The target is a DUF1127 domain-containing protein from Roseobacteraceae.

Target sequence: MAYVSETPRVAGGFTPAWFSAMVEAYRIVRIRREAYRRTFNELSAMNDKELADIGLSSLMVRDIARQAAAMAA

Starting antibody Fv, numbered sequentially along its heavy (H:) and light (L:) chains: VH: QVQLVQSGAEVKKPGASVKVSCKASGYTSSRSLVNWMRQAPGQGLEWMGWILVSTGVATYADKFQGRVTFTLDTSISTAYMELSRLRSDDTAVYYCARWPLSYDDKKDYWGQGTLVTVSS VL: DVVMTQSPLSLPVTLGQPASISCRSSQSLVYSEGNMSLHWYLQKPGQSPQLLIYLASNRASGVPDRFSGSGSGTDFTLKISRVEAEDVGVYYCMQSFQPTRTFGQGTKLEIK

The two are predicted to dock like this:
């Protein structure tokens, strides 16, 4: 992160609420991106026959991965 | 041989929720979908959605979006379907089924069905 | 969602005679060259449904060869060459072309 070197820290005090909210929002985005990547990679490693055997197709993989991201956080 | 055993029949009042379990025994693949269907008395099959066992990702039919939730407890090989804000037209037999067909098996597996009756 | 339309909805058949059930989809079910995401199920009286035909034309394990499936694009047919008493029940087509599945209305096969 380009702005990480400017992390607002309060000496001897509590973390400000706006900073905690920003960190939480960033963490949610990261969790969703990881869920997408993991699901996409798992399904993409399967060939068309393997996908068809579980009732899926290569046309579905991105949509399912997007759905996994939406459910992760 | 794979068997899917569902929880027993339930009687509910309108506005309540119901949670149906579906326990798998025998060998099953983590790369499989658990599908949920229902069948109102004298009516056809209606697909409610599926959950992918390996990831917990679920897809719901539009009709049930916002009212149904699928979950897994992989430690006991059990899938759950919870339907909330029940109405009398939710009276049906609810089925779980595992789709995939294995390379050698060429078949799916269905639970025995769970009757849910919603009456005032 | 893909709409699946079956005909007929009621099919009385004489034992030993052929039967044919039609299923039409609101859009093409071709997922790769020559392959269609359409399946046929039979629900015998008092039982859970069971898979008969997968990917339009492949018989599931244990399904007799008097059952055959055919079709292309949006029009699909299940055929029974010689109906037996054990074939009584309701037949459904189902599409898996989209992540959201849909069933046809069902065709009730009865012996006259």
């Amino acid at each position: 992160m380009a702005y990480v070197s400017e992390t607002p820290r309060v000496a001897g005090g509590f973390t400000p609420a706006w900073f905690s909210a920003m960190v939480e929002a960033y963490r949610i985005v990261r969790i969703r991106r990881e869920a997408y990547r993991r699901t996409f990679n798992e399904l993409s490693a399967m060939n068309d026959k393997e996908l068809a055997d579980i009732g899926l197709s290569s046309l579905m993989v991105r949509d399912i991965a997007r759905q996994a991201a939406a459910m992760a956080a | 041989q794979v068997q899917l055993v569902q929880s027993g029949a339930e009687v509910k009042k309108p506005g309540a929720s119901v949670k149906v379990s579906c326990k798998a025994s025998g060998y099953t693949s983590s790369r499989s979908l658990v599908n949920w269907m229902r069948q109102a008395p004298g009516q056809g099959l209606e697909w409610m959605g599926w959950i992918l066992v390996s990831t917990g990702v679920a897809t719901y039919a539009d009709k049930f979006q916002g009212r149904v939730t699928f979950t897994l407890d992989t430690s006991i090989s059990t899938a759950y379907m919870e339907l909330s804000r029940l109405r009398s037209d939710d009276t049906a037999v609810y089925y779980c089924a595992r789709w995939p067909l294995s390379y050698d098996d060429k078949k799916d597996y269905w639970g025995q069905g769970t009757l849910v009756t919603v009456s005032s | 969602d893909v709409v699946m339309t079956q005909s007929p909805l009621s099919l009385p058949v004489t034992l030993g005679q052929p039967a044919s059930i039609s299923c039409r989809s609101s859009q093409s079910l071709v997922y790769s060259e020559g392959n269609m995401s359409l399946h046929w199920y039979l629900q015998k009286p008092g039982q859970s449904p069971q898979l008969l035909i997968y990917l339009a034309s492949n018989r599931a394990s244990g399904v007799p060869d008097r059952f055959s499936g055919s079709g292309s694009g949006t029009d699909f047919t299940l055929k029974i060459s010689r109906v037996e008493a054990e074939d009584v029940g309701v037949y459904y087509c189902m599409q898996s072309f989209q992540p959201t599945r849909t069933f046809g209305q069902g065709t009730k096969l009865e012996i006259k």

All structures and binding changes here are computed from models of the interface, not measured.

## Round 1

What follows from H:R31G + H:G56E + H:T59E + L:Y31G?

The variant ranks lower than the starting design, which stays the baseline. It strips large side chains from CDR-H1 and CDR-L1 and adds two negative charges to CDR-H2. Neither design can be placed reliably on the target, so no contact explains the loss.

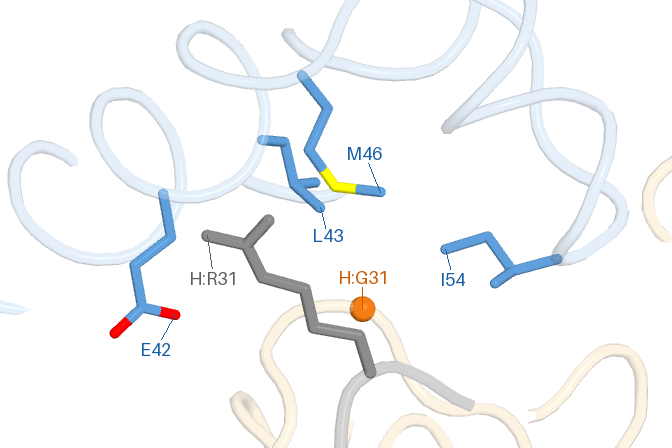
H:R31G with target Glu42, Leu43, Met46 and Ile54, showing the old side chain in gray, the new in orange and the target in blue. Dashes in these pictures mark polar contacts in a single prediction; the discussion ignores those that don't recur across predictions.

## Round 2

How does H:L33W + L:L55Y + L:P99Q fare?

It is predicted to bind more weakly. Leucines in CDR-H1 and CDR-L2 become bulkier aromatics, and a rigid CDR-L3 proline becomes a polar glutamine. With the pose uncertain, the cause remains open.

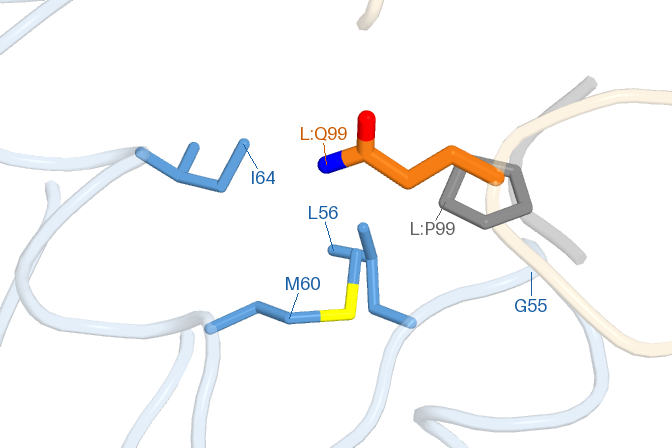
L:P99Q with target Gly55, Leu56, Met60 and Ile64, the old binder overlaid on the new pose.

## Round 3

What is the effect of H:S54K + H:V57Q + H:Y103K + L:R101L?

The set is predicted to diminish binding. It puts lysines into CDR-H2 and CDR-H3, makes a CDR-H2 valine polar and removes a CDR-L3 charge. Losing the nonpolar surfaces of H:Val57 and H:Tyr103 may matter, though no dependable structure confirms it.

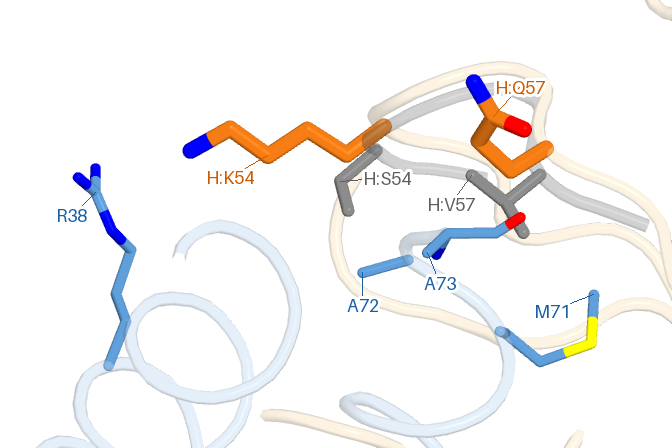
H:V57Q + H:S54K with target Arg38, Met71, Ala72 and Ala73, the old binder overlaid on the new pose.

## Round 4

Where does H:R31S + H:L52A + H:L101W + L:S96F rank?

It ranks lower. Side chains shrink in CDR-H1 and CDR-H2, while aromatic rings enter CDR-H3 and CDR-L3. Lost packing and new crowding are both possible, and the uncertain pose cannot separate them.

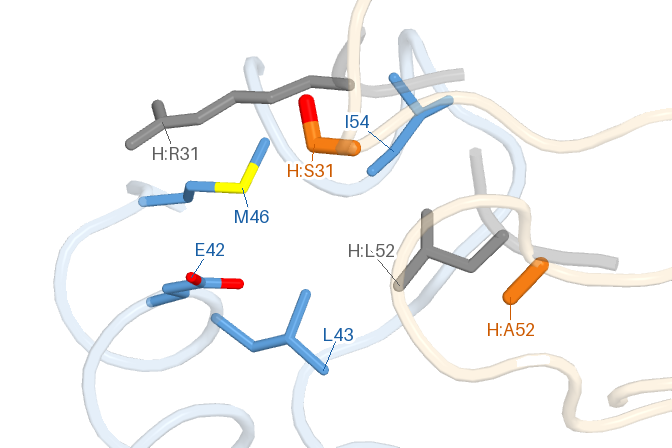
H:R31S + H:L52A with target Glu42, Leu43, Met46 and Ile54.

## Round 5

What does H:V57F do alone?

Predicted binding stays about level, and valine is kept. A larger hydrophobic side chain at this CDR-H2 site seems tolerated, but it does not settle where the antibody sits.

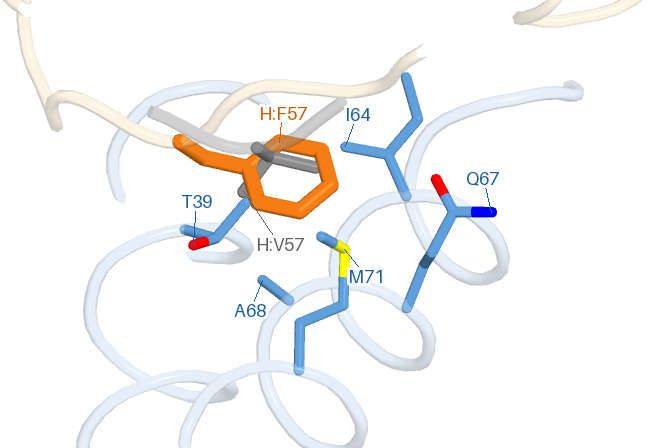
H:V57F with target Thr39, Ile64, Gln67, Ala68 and Met71.

## Round 6

How does H:V57I compare with the baseline?

It ranks about the same and is not adopted. Isoleucine keeps valine's branching and adds one carbon, and the pose is still unresolved. Together with round 5, this suggests that extra hydrophobic bulk here offers the starting design little.

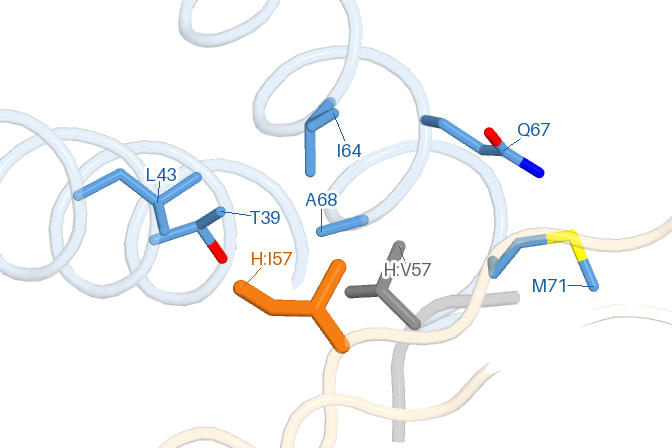
H:V57I with target Thr39, Leu43, Ile64, Gln67, Ala68 and Met71.

## Round 7

What happens with L:Y31H?

Predicted binding is essentially unchanged, so tyrosine stays. This variant can be placed on the target, with its CDR-L1 histidine just grazing target Ser57 and Leu59. Such light contact may be why the smaller ring brings no advantage.

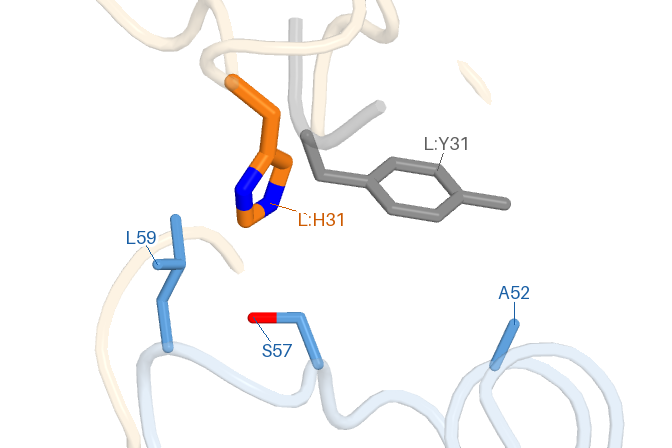
L:Y31H with target Ala52, Ser57 and Leu59.

## Round 8

What comes of H:A58T + H:Y103D + L:Y31F + L:R101Q?

The variant is predicted to bind more weakly. CDR-H2 gains a threonine, CDR-H3 trades a ring for an acid, CDR-L1 loses a hydroxyl and CDR-L3 loses a positive charge. As in round 3, both H:Tyr103 and L:Arg101 are replaced, hinting that at least one is useful, but there are no reliable contacts to check.

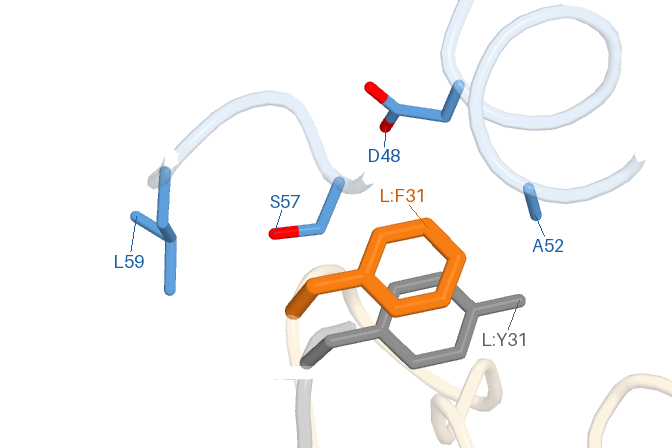
L:Y31F with target Asp48, Ala52, Ser57 and Leu59.

## Round 9

How does H:R31Y + H:L52A + H:V57G + H:A58Y rank?

It ranks lower. Tyrosines enter CDR-H1 and CDR-H2, while H:Leu52 and H:Val57 are cut back. Those truncations could remove useful hydrophobic surface, although the pose is too uncertain to tell.

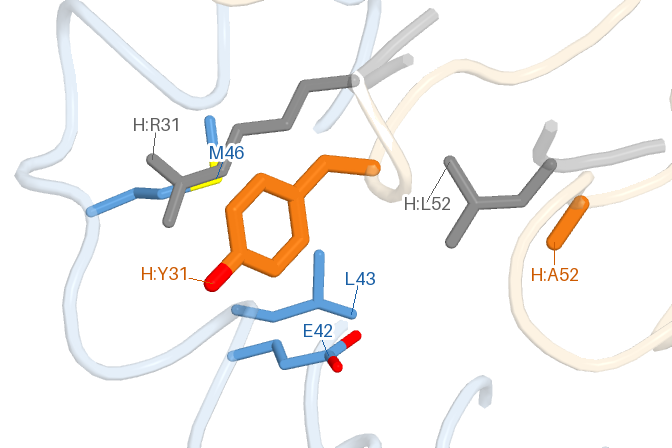
H:R31Y + H:L52A with target Glu42, Leu43 and Met46.

## Round 10

What does H:S54D + H:G56N + H:L101N + L:R101T do?

These changes are predicted to diminish binding. CDR-H2 and CDR-H3 become more polar, and adding an acid while removing the CDR-L3 arginine makes the binder more negative. No trustworthy interface shows which effect matters.

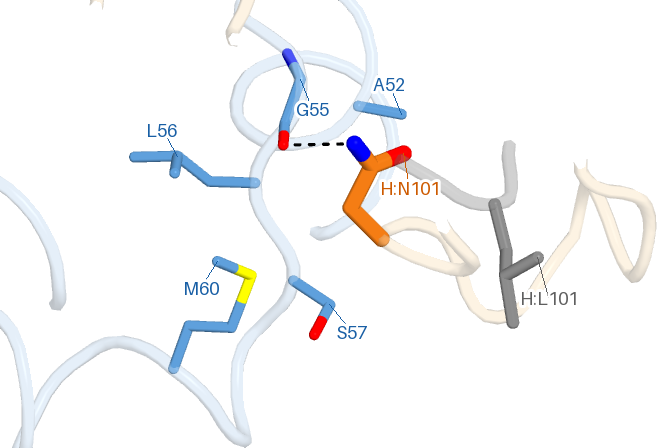
H:L101N with target Ala52, Gly55, Leu56, Ser57 and Met60, the old binder overlaid on the new pose.

## Round 11

What is the result of H:A58G?

The ranking hardly moves, and alanine stays. Glycine removes a methyl group and loosens the CDR-H2 backbone. The pose remains unclear, but the methyl appears to contribute little.

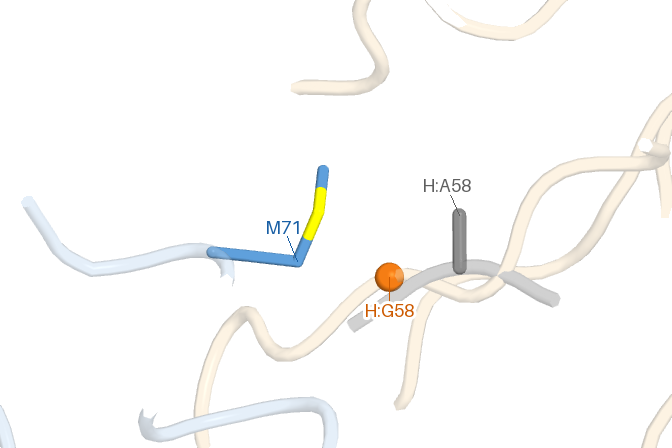
H:A58G with target Met71.

## Round 12

How does H:L33Y + L:Y31Q + L:F97L + L:R101D fare?

It is predicted to bind more weakly. CDR-H1 gains a ring, the light chain loses two, and a CDR-L3 charge is reversed, with no reliable pose to interpret. Every set replacing L:Arg101 has ranked lower, though none isolates it.

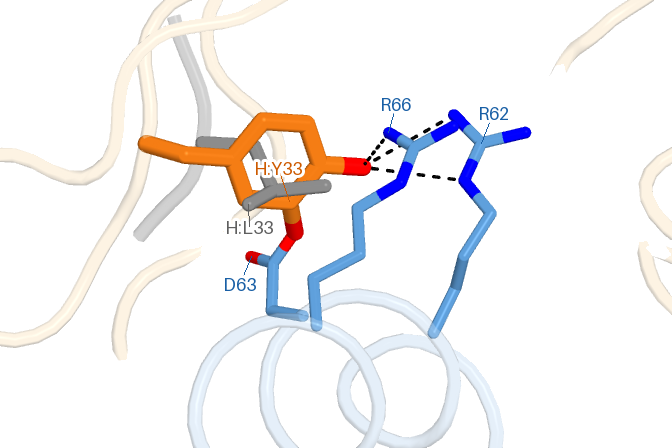
H:L33Y with target Arg62, Asp63 and Arg66, the old binder overlaid on the new pose.

## Round 13

Where does H:W50Y + H:L101K + L:F97W rank?

It ranks lower, leaving the starting design as the baseline. An aromatic shrinks in CDR-H2, another grows in CDR-L3, and a CDR-H3 leucine becomes a charged lysine. The modelled placement is too doubtful to explain the loss.

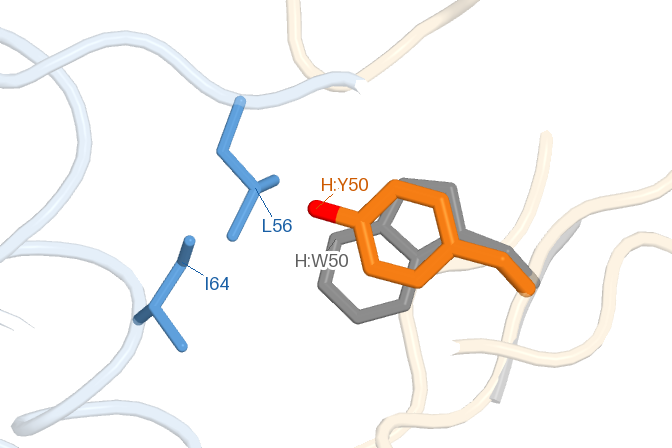
H:W50Y with target Leu56 and Ile64.

## Round 14

What follows from H:A58T + H:W99A + L:P99L?

The variant is predicted to bind far more tightly and becomes the baseline, with a well-defined pose. In CDR-H2, H:Thr58 makes a backbone hydrogen bond to target Gln67 and rests against Met71. In CDR-H3, H:Ala99 meets target Ile54, and in CDR-L3, L:Leu99 lies against target Met60 and Ile64.

Removing the bulky tryptophan plausibly makes room for the target, while leucine supplies a nonpolar partner for its hydrophobic helix face. No single change can take the credit, and H:A58T also appears in the lower-ranked set of round 8.

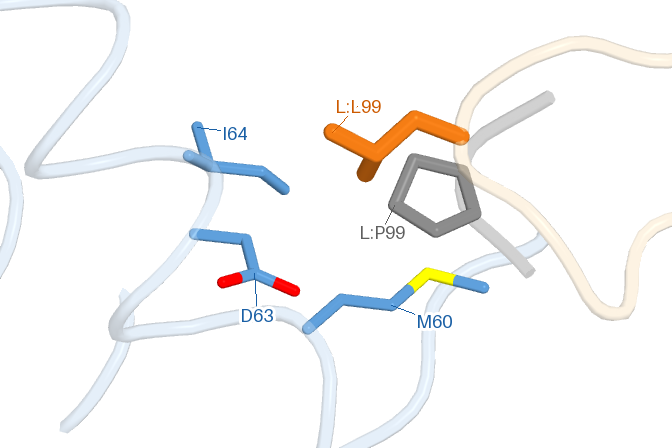
L:P99L with target Met60, Asp63 and Ile64.

## Round 15

What is the effect of H:W50Y + H:G56Y + H:S102N + L:Y31D?

The set is predicted to diminish binding and is dropped. H:Trp50 packs against target Ile64, whereas the smaller tyrosine only brushes Leu56 and Ile64. H:Tyr56 and H:Asn102 stay as marginal as their predecessors, near target Met71 and Asp53 respectively. L:Asp31 contacts target Leu59, where the tyrosine lay against Ser57.

Elsewhere, H:Leu33 gains contact with target Ile54 and L:Leu99 with target Asp63, and H:Lys106 no longer sits near the like charge of target Lys49. The lost aromatic packing may outweigh these gains.

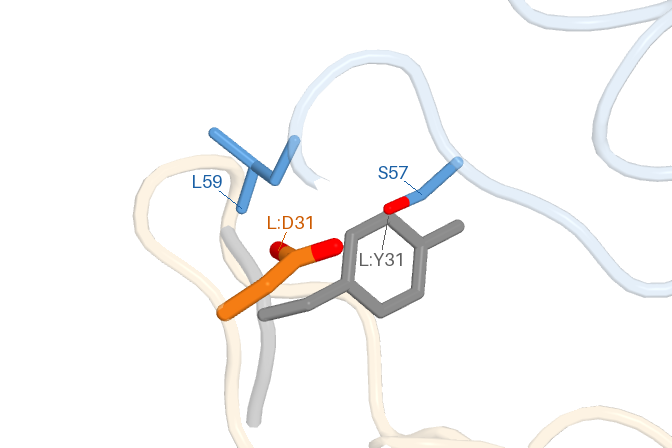
L:Y31D with target Ser57 and Leu59.

## Round 16

What comes of H:R31K + L:Y31F + L:S96T + L:Q98G?

This combination is predicted to boost binding, and all four changes carry forward. L:Phe31 keeps the contact with target Ser57 and adds Ala52, whose methyl group suits a nonpolar ring. In CDR-L3, L:Thr96 sits against target Gly55, which serine only skimmed, while L:Gly98 remains marginal at target Met60. H:Lys31 gives up arginine's packing on target Met46, merely grazing it and Ile54.

In CDR-H3, H:Pro100 now packs against target Ile54 and Gly55, and H:Leu101 forms a backbone-to-backbone hydrogen bond with target Asp53. A closer fit around this helix end and loop is a likely explanation, though the changes are not tested separately.

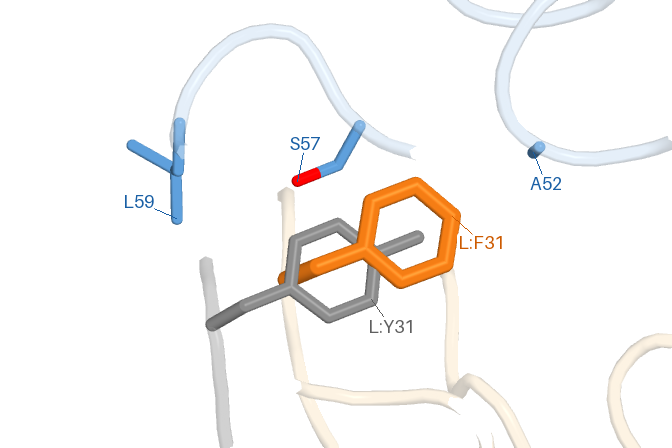
L:Y31F with target Ala52, Ser57 and Leu59.

## Round 17

What does H:L52F do alone?

It ranks higher and joins the baseline. The CDR-H2 leucine scarcely reaches target Leu43, while phenylalanine packs against both Glu42 and Leu43. Nearby, H:Thr55 gains a hydrogen bond to target Thr39. The gain belongs to this one change, probably because the broader ring fills space along the helix.

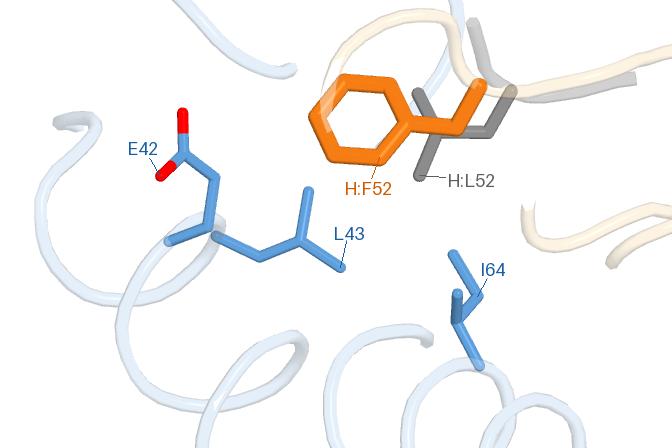
H:L52F with target Glu42, Leu43 and Ile64.

## Round 18

How does H:F52L + H:P100E + L:F31Y compare with the baseline?

It ranks about the same and is not adopted. H:Leu52 keeps target Leu43 but loses Glu42, and L:Tyr31 keeps target Ser57 but loses Ala52. H:Glu100 only brushes target Asp53 and Ile54, where proline packed against Ile54 and Gly55. The hydrogen bonds from H:Thr55 and H:Leu101 also disappear.

In exchange, H:Lys31 settles against target Met46, and H:Leu33 and H:Ala99 against target Ile54. This repacking may offset the losses, suggesting that a residue's value depends on its neighbours.

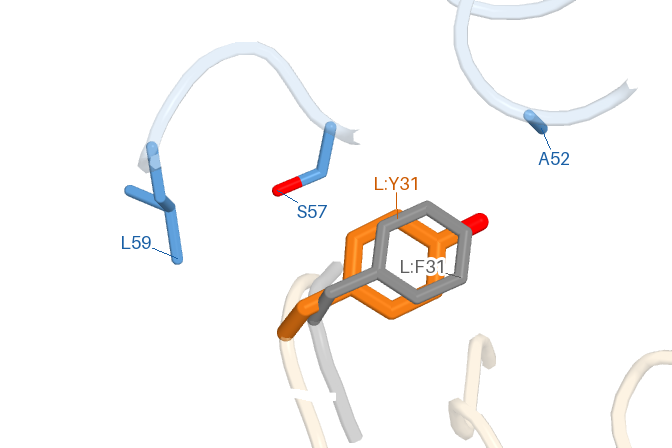
L:F31Y with target Ala52, Ser57 and Leu59.

## The resulting design

The best design is that of round 17, which ranks far higher than the start and has a confidently predicted interface. It carries H:R31K + H:L52F + H:A58T + H:W99A + L:Y31F + L:S96T + L:Q98G + L:P99L.

Its sequence: VH: QVQLVQSGAEVKKPGASVKVSCKASGYTSSKSLVNWMRQAPGQGLEWMGWIFVSTGVTTYADKFQGRVTFTLDTSISTAYMELSRLRSDDTAVYYCARAPLSYDDKKDYWGQGTLVTVSS VL: DVVMTQSPLSLPVTLGQPASISCRSSQSLVFSEGNMSLHWYLQKPGQSPQLLIYLASNRASGVPDRFSGSGSGTDFTLKISRVEAEDVGVYYCMQTFGLTRTFGQGTKLEIK

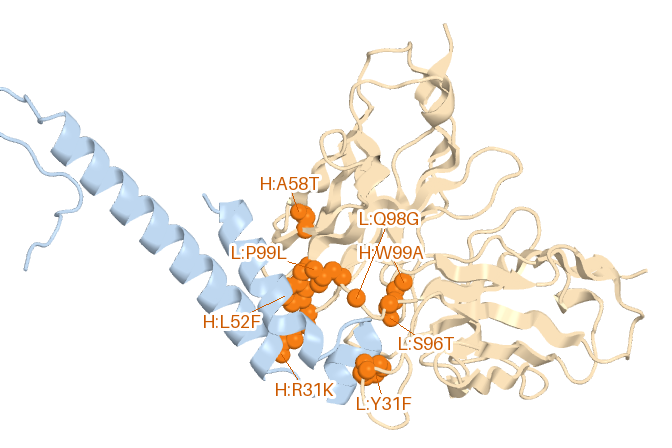
The whole final complex, with the target pale blue, the binder pale orange and side chains that differ from the start as orange spheres.

## What this target wants

Along the target's helices, the predictions favor hydrophobic side chains: aromatic H:Phe52 on Glu42 and Leu43, H:Trp50 on Ile64, aliphatic L:Leu99 on Met60 and Ile64, and H:Val57 among Ile64, Gln67, Ala68 and Met71. Small polar residues add hydrogen bonds, with H:Ser54 reaching target Glu42, H:Thr55 reaching Thr39, and H:Thr58 making a backbone bond with Gln67.

Around target Ala52 to Ser57, they favor close packing from H:Leu33, H:Pro100, L:Phe31, L:Leu55 and L:Thr96, with a small residue at H:99, although that preference comes from a combined change. H:Leu101 and L:Arg101 hydrogen-bond to the target backbone at Asp53 and Gly55. H:Lys106 forms a salt bridge with target Asp53 despite lying near Lys49, and H:Tyr103 covers target Met46 and hydrogen-bonds to Glu50.

The predictions disfavor sets that replace L:Arg101 or H:Leu101, put a charge in place of H:Tyr103, shrink H:Trp50 or cut H:52 down to alanine. Each warning rests on grouped changes, so it is less certain than the isolated gain from phenylalanine at H:52.